The starting design is a nanobody against an AlpA family phage regulatory protein from Agarivorans sp. B2Z047. All structures and effects here are computed by a model, and none is measured.

Target: MRFITLKEVLKKLSISRSALYLKIQTKQMPQPIKLGARRVAWLEHEIDEVIAILANGRSSDDIQRLVENQINTRKEMLIKMGLDQS

Starting nanobody: EVQLLESGGGLVQAGDSLRLSCAASGRISPSYDMGWFRQAPGKEREFVAAIIPIFGSTYYADSVKGRFTISRDNAKNTVYLQMNSLKPEDTAIYYCAAFEATSVDYSEFEKYVQYWGQGTQVTVSS

Computed backbone of the complex, before any changes:
Amino acid sequence: MRFITLKEVLKKLSISRSALYLKIQTKQMPQPIKLGARRVAWLEHEIDEVIAILANGRSSDDIQRLVENQINTRKEMLIKMGLDQS
Amino acid sequence: EVQLLESGGGLVQAGDSLRLSCAASGRISPSYDMGWFRQAPGKEREFVAAIIPIFGSTYYADSVKGRFTISRDNAKNTVYLQMNSLKPEDTAIYYCAAFEATSVDYSEFEKYVQYWGQGTQVTVSS
Repeated sequence: MRFITLKEVLKKLSISRSALYLKIQTKQMPQPIKLGARRVAWLEHEIDEVIAILANGRSSDDIQRLVENQINTRKEMLIKMGLDQS
Repeated sequence: EVQLLESGGGLVQAGDSLRLSCAASGRISPSYDMGWFRQAPGKEREFVAAIIPIFGSTYYADSVKGRFTISRDNAKNTVYLQMNSLKPEDTAIYYCAAFEATSVDYSEFEKYVQYWGQGTQVTVSS
């Protein structure tokens, strides 16, 4: 599991910062993770999953479901590690 | 042409509150980061607060954390700085700024500023 920066996400997707923001707003891309007060990152595998679904021409509904599952999986991973407390 | 218009500055006493507003033109996309910088007489301009939409968070300089709150009304394309418990040290010209940060390291935000407001004076008397 690897964290990647905003710059790396934009490069992997070949899109602008504003395009990434719009995708996050429309649930076409996962939101970033806070790594403390001054650090934010994405999970690389989650970005790669979105790239794969886009490359296969899937619908926006399919992409939204993928992103929802990614976010739920983040929560489930914390529970399995015994770190769950929201 | 004016892209950012600040308002709400003034003269207040220590302990008072002020609310600054910054109206952004329609050319400043909602995806832009918005923030406030300030410059006291004889000092370098310093970061105060920012809202960074893509990171979904607000960021504050240590000197104002807990006292100042930044917020944004996307419908009005306007950013606010609520300044509470004002101190004489807060006396400065406050500038609204629009920028595109690549990280959350606020020591670097000023170099990414693309649009500056003209500034509004805040003076806090003891």

Numbering is sequential along each chain, not by an antibody scheme. The nanobody's Asp33 forms a salt bridge with the target's helical Arg17, which also hydrogen-bonds to the backbone at binder Ser31 and Ala101. In CDR2, Ile54 and Phe55 cover largely hydrophobic target surface, and Ser57 hydrogen-bonds to target Lys34. Binder Asp62, Val104 and Tyr106 meet the target's loop residue Arg38. Substitutions are always in the binder, and each mutant is made from the baseline, the best design so far.

## Mutant 1

Problem: What does F55I in CDR2 do?

Solution: Predicted affinity falls sharply. Phe55 lies against target Leu6, Val40 and Trp42, and with isoleucine the model cannot place the binder reliably. A smaller, branched side chain probably cannot replace the broad ring.

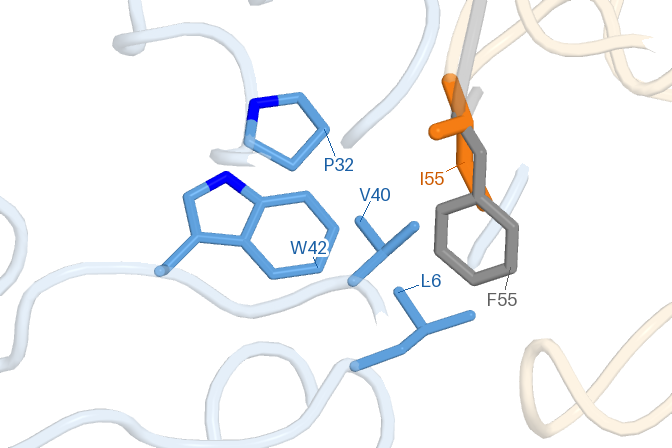
F55I overlaid on the earlier pose near target Leu6, Val40 and Trp42, with the old side chain gray, the new orange and target residues blue. Only one of the repeated predictions is pictured each time, with dashes for its possible hydrogen bonds; the discussion ignores those that don't recur across predictions.

## Mutant 2

Problem: How does I52F/P53N in CDR2 fare?

Solution: It scores far below the baseline, with no dependable pose. Ile52 only grazes target Arg17, while Pro53 rests against target Tyr21. Added bulk or the loss of proline's rigidity could disturb the loop.

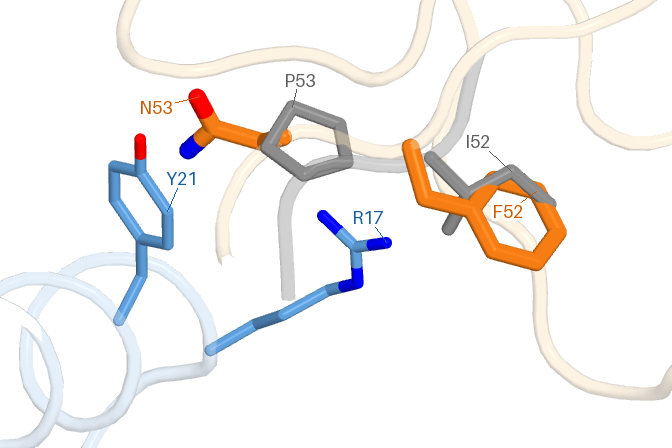
I52F/P53N overlaid on the earlier pose, with target Arg17 and Tyr21.

## Mutant 3

Problem: What follows from D33W/F55L, in CDR1 and CDR2?

Solution: The predicted effect is strongly negative, and the binding mode becomes uncertain. Tryptophan cannot keep Asp33's salt bridge to target Arg17, and leucine removes the ring beside target Trp42. Either loss could be responsible.

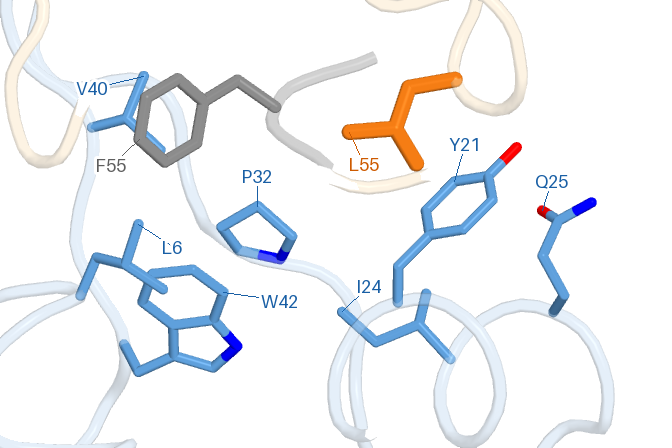
F55L overlaid on the earlier pose, with target Leu6, Val40 and Trp42.

## Mutant 4

Problem: How do two aspartates, S57D/A101D, affect CDR2 and CDR3?

Solution: By the model, binding is far less likely, and no convincing complex emerges. Ser57 and the Ala101 backbone hydrogen-bond to target Lys34 and Arg17, respectively, in the baseline. Nearby positive charge is apparently not enough to make both aspartates welcome.

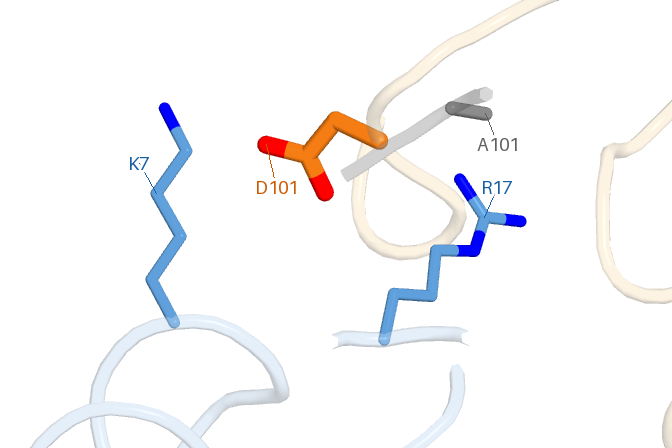
A101D with target Lys7 and Arg17.

## Mutant 5

Problem: What is the effect of Y59N/Y106M?

Solution: Predicted affinity drops steeply, leaving the pose unresolved. CDR2's Tyr59 only brushes target Ala37 and Val40, but CDR3's Tyr106 lies along target Arg38 and hydrogen-bonds to it. Methionine lacks both ring and hydroxyl, a plausible cost, though the substitutions are not separated.

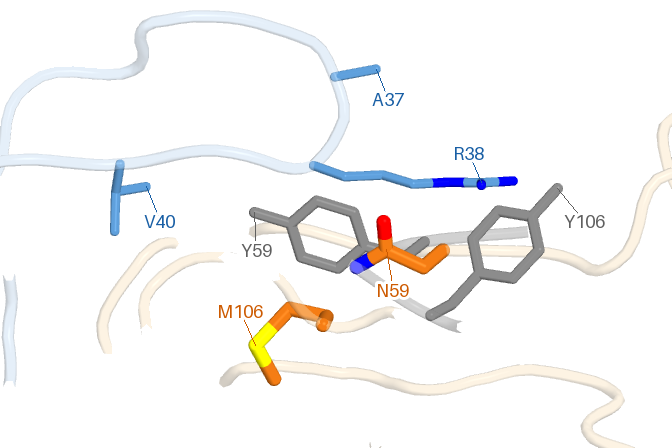
Y59N/Y106M with target Ala37, Arg38 and Val40.

## Mutant 6

Problem: What does T102D in CDR3 do?

Solution: Predicted affinity rises, and this mutant becomes the baseline. Thr102 skims target Leu6, while Asp102 also comes just within reach of target Lys7. Charge attraction may help, although no salt bridge forms there, and the one between binder Asp62 and target Arg38 is lost.

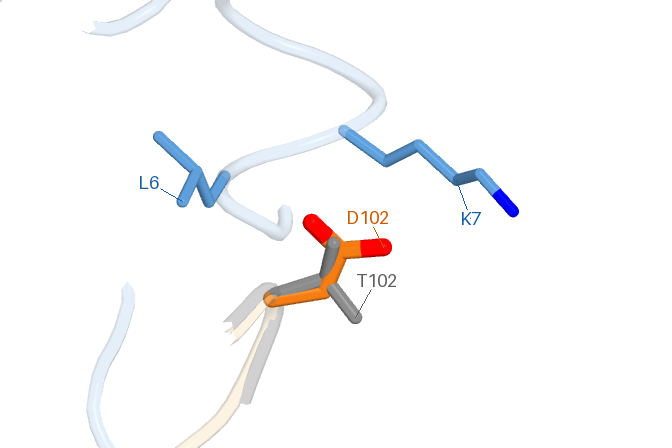
T102D with target Leu6 and Lys7.

## Mutant 7

Problem: How does S31L/I54L, in CDR1 and CDR2, compare?

Solution: It scores far lower, and the model finds no trustworthy placement. Ser31 sits against target Ser18 and Tyr21, where leucine may be too large. Ile54 fits among target Leu6, Arg17, Leu20 and Tyr21, where different branching could also hurt.

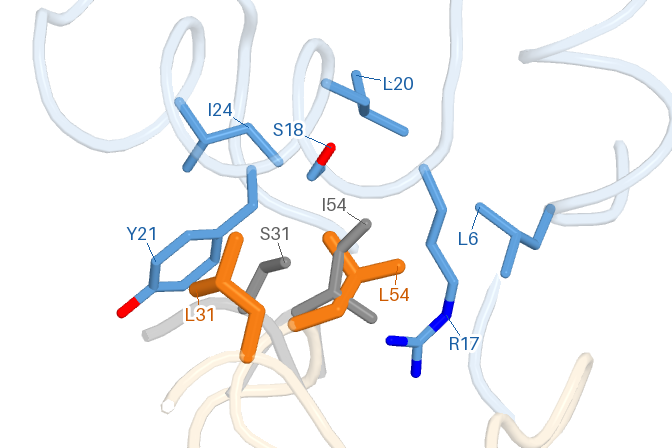
S31L/I54L with target Leu6, Arg17, Ser18, Leu20 and Tyr21.

## Mutant 8

Problem: What happens with the charge reversal D102R?

Solution: The mutant is much less likely to bind, by the model, and has no reliable pose. Arginine puts a long, positive side chain where aspartate approached target Lys7. Repulsion would fit both substitutions at this position.

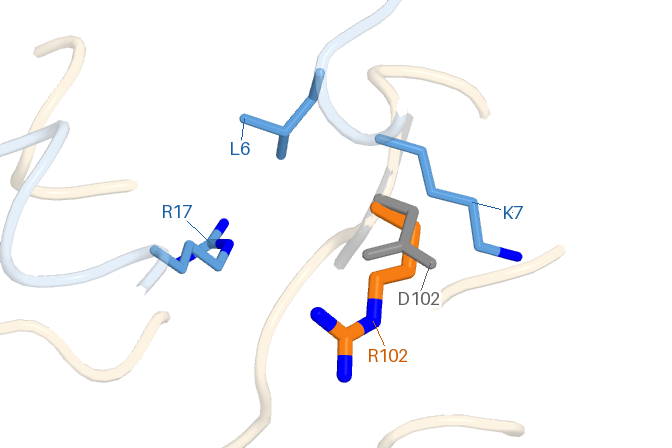
D102R overlaid on the earlier pose, with target Leu6, Lys7 and Arg17.

## Mutant 9

Problem: What does P53V/A101M, in CDR2 and CDR3, bring?

Solution: The predicted effect is heavily negative. Val53 still meets target Tyr21, and Met101 keeps the backbone hydrogen bond to target Arg17. Binder Ser31 even gains a hydrogen bond to target Ser18. However, Ile54 loses target Tyr21 and Phe55 loses target Leu6, suggesting that CDR2 sits less snugly.

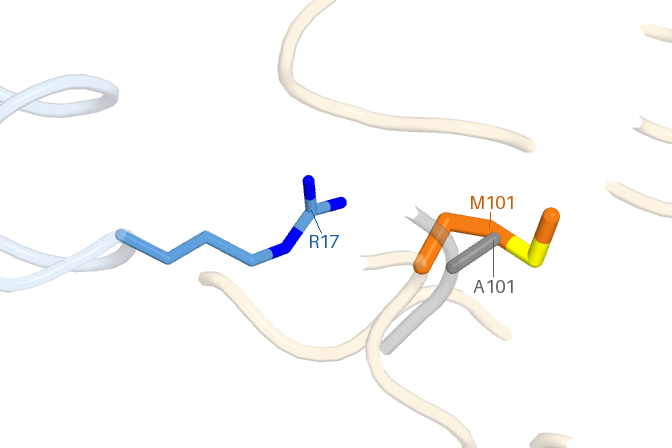
A101M with target Arg17.

## Mutant 10

Problem: How does D33P in CDR1 fare?

Solution: Predicted affinity plunges, and the complex is no longer well defined. Proline removes the charge that pairs with target Arg17 and also constrains the backbone, so the lost salt bridge may be only part of the cost.

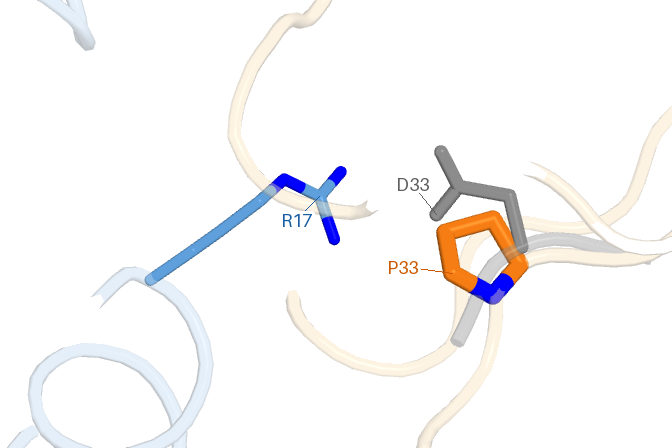
D33P overlaid on the earlier pose, with target Arg17.

## Mutant 11

Problem: What does F55E do?

Solution: It scores far below the baseline. Glu55 keeps target Val40 but loses Leu6 and Trp42, as might be expected of a charge on a hydrophobic patch. Binder Val104 also leaves target Arg38, Arg39 and Val40. New contacts from binder Ser31, Tyr59 and Asp105 do not compensate.

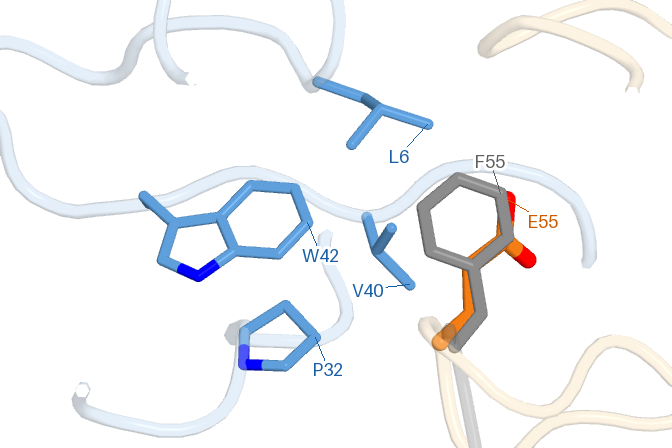
F55E with target Leu6, Val40 and Trp42.

## Mutant 12

Problem: What does F55L do on its own?

Solution: Predicted affinity falls a long way. Leu55 retains target Val40 and Trp42 and trades Leu6 for Pro32. Together with isoleucine and glutamate, this suggests that the site needs the aromatic ring's size and shape, beyond hydrophobicity alone.

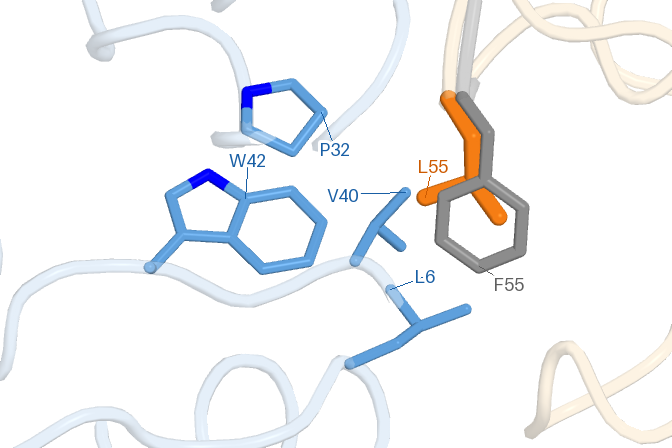
F55L with target Leu6, Pro32, Val40 and Trp42.

## Mutant 13

Problem: What is the effect of P30E in CDR1?

Solution: The predicted effect is about neutral, and the baseline stays. Both proline and glutamate rest against target Tyr21, so this contact seems undemanding about side-chain type.

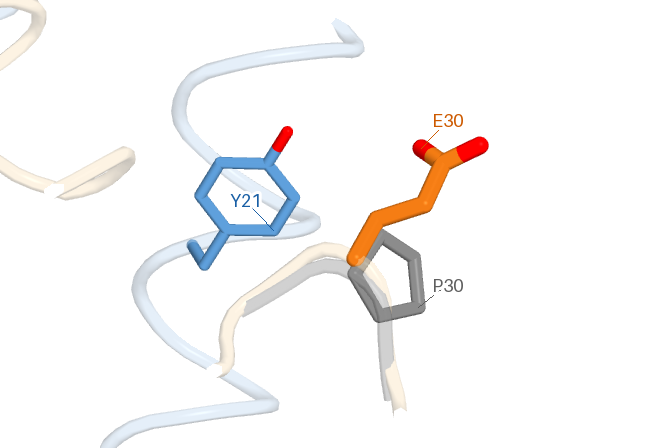
P30E with target Tyr21.

## Mutant 14

Problem: How does E100L/V104M in CDR3 compare?

Solution: It scores below the baseline. Leu100 still touches target Arg17, and Met104, like valine, meets target Arg38, Arg39 and Val40. The unchanged contacts do not explain the decline, though two larger or less polar groups may suit this basic surface poorly.

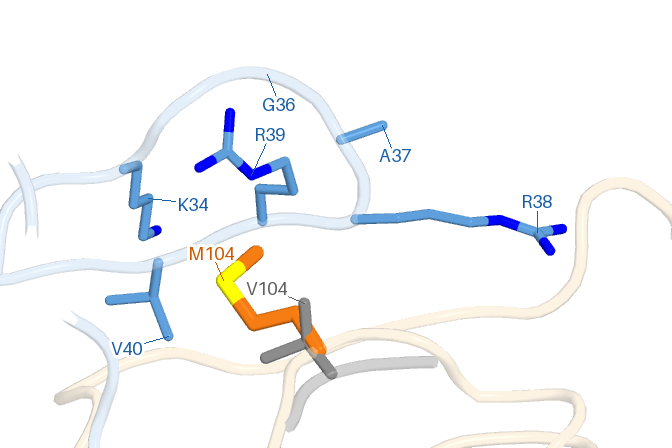
V104M with target Arg38, Arg39 and Val40.

## Mutant 15

Problem: What follows from Y59W in CDR2?

Solution: Predicted affinity is essentially unchanged, so the substitution is not kept. Where tyrosine only brushes target Ala37 and Val40, tryptophan lies against both and reaches Lys34. More contact need not improve the prediction.

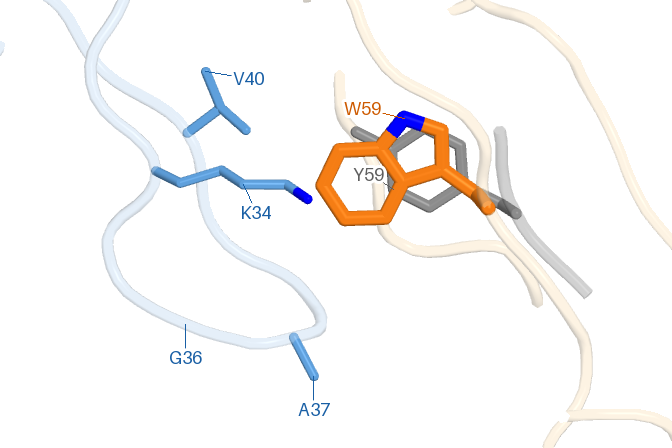
Y59W with target Lys34, Ala37 and Val40.

## Mutant 16

Problem: What does I54T/Y59F in CDR2 do?

Solution: The model makes binding far less likely and settles on no clear pose. Threonine puts a smaller, polar group against target Leu6, Leu20 and Tyr21, while Phe59 drops a hydroxyl from a lightly engaged ring. I54T is the likelier cause, but it is not tested alone.

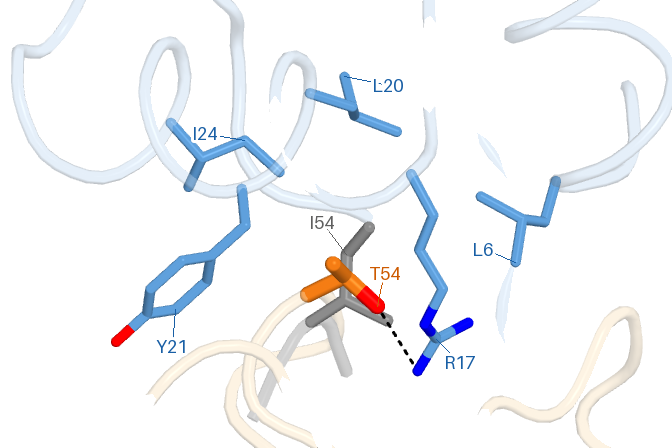
I54T with target Leu6, Arg17, Leu20 and Tyr21.

## Mutant 17

Problem: How does E100N in CDR3 fare?

Solution: It scores about level with the baseline, which stands. Asn100 stays against target Arg17 and adds a hydrogen bond to it. A negative charge therefore seems dispensable here, at least when the replacement is polar.

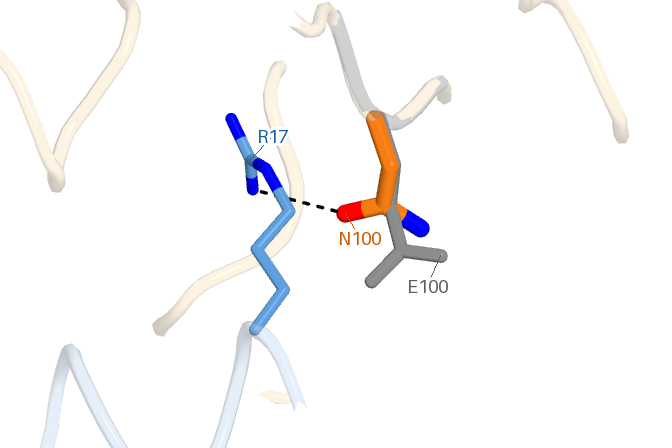
E100N with target Arg17.

## Mutant 18

Problem: What is the effect of S57R/V104T, in CDR2 and CDR3?

Solution: The predicted effect is positive, and both substitutions are kept. Ser57 has only a marginal contact with target Lys34 in the baseline. Arg57 extends along target Lys34, Ala37, Arg38 and Val40, and hydrogen-bonds to the backbone of Gly36, Ala37 and Arg39. Binder Tyr59 now lies against target Arg38 and bonds to its backbone, while Thr104 keeps only target Arg39. Arginine's reach to backbone carbonyls is a plausible explanation, but neither substitution is isolated.

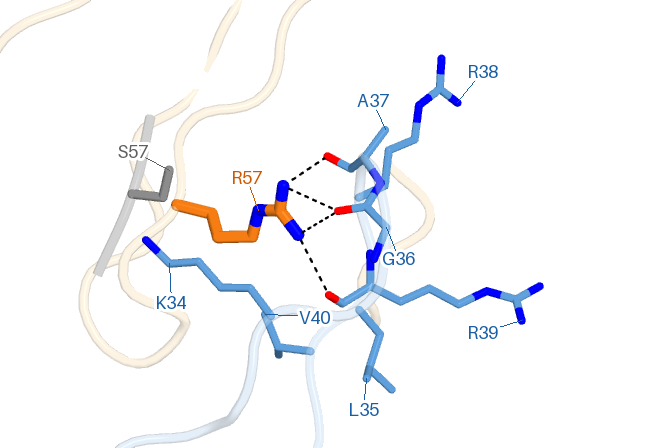
S57R with target Lys34, Gly36, Ala37, Arg38, Arg39 and Val40.

## The resulting design

The best design carries S57R/T102D/V104T and scores far above the start. Its predicted interface is moderately confident, and includes the salt bridge from binder Asp62 to target Arg38 again.

Final nanobody: EVQLLESGGGLVQAGDSLRLSCAASGRISPSYDMGWFRQAPGKEREFVAAIIPIFGRTYYADSVKGRFTISRDNAKNTVYLQMNSLKPEDTAIYYCAAFEADSTDYSEFEKYVQYWGQGTQVTVSS

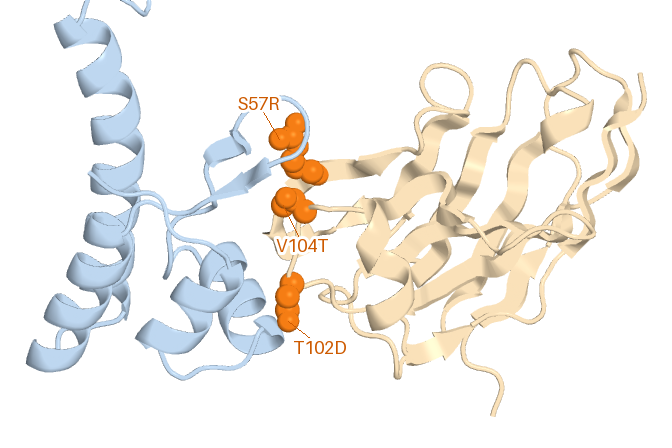
The whole final complex, with the target pale blue, the binder pale orange and side chains that differ from the start as orange spheres.

## What this target wants

The predictions favor a closely fitted hydrophobic CDR2, with aromatic Phe55 against target Leu6, Val40 and Trp42. They also support keeping Pro53, Ile54 and a small Ser31 near target Tyr21, although these change only in pairs. Target Arg17 is best met by acidic Asp33 and the backbone at 31 and 101, and target Arg38 by Tyr106 and Asp62.

Around that core, the model favors aspartate at 102 near target Lys7, and Arg57 together with Thr104, the arginine bonding to the target loop's backbone. Glu30, Trp59 and Asn100 are each tolerated without gain. The changes to avoid are aliphatic or acidic residues at 55, proline at 33, arginine at 102, and aspartates at both 57 and 101.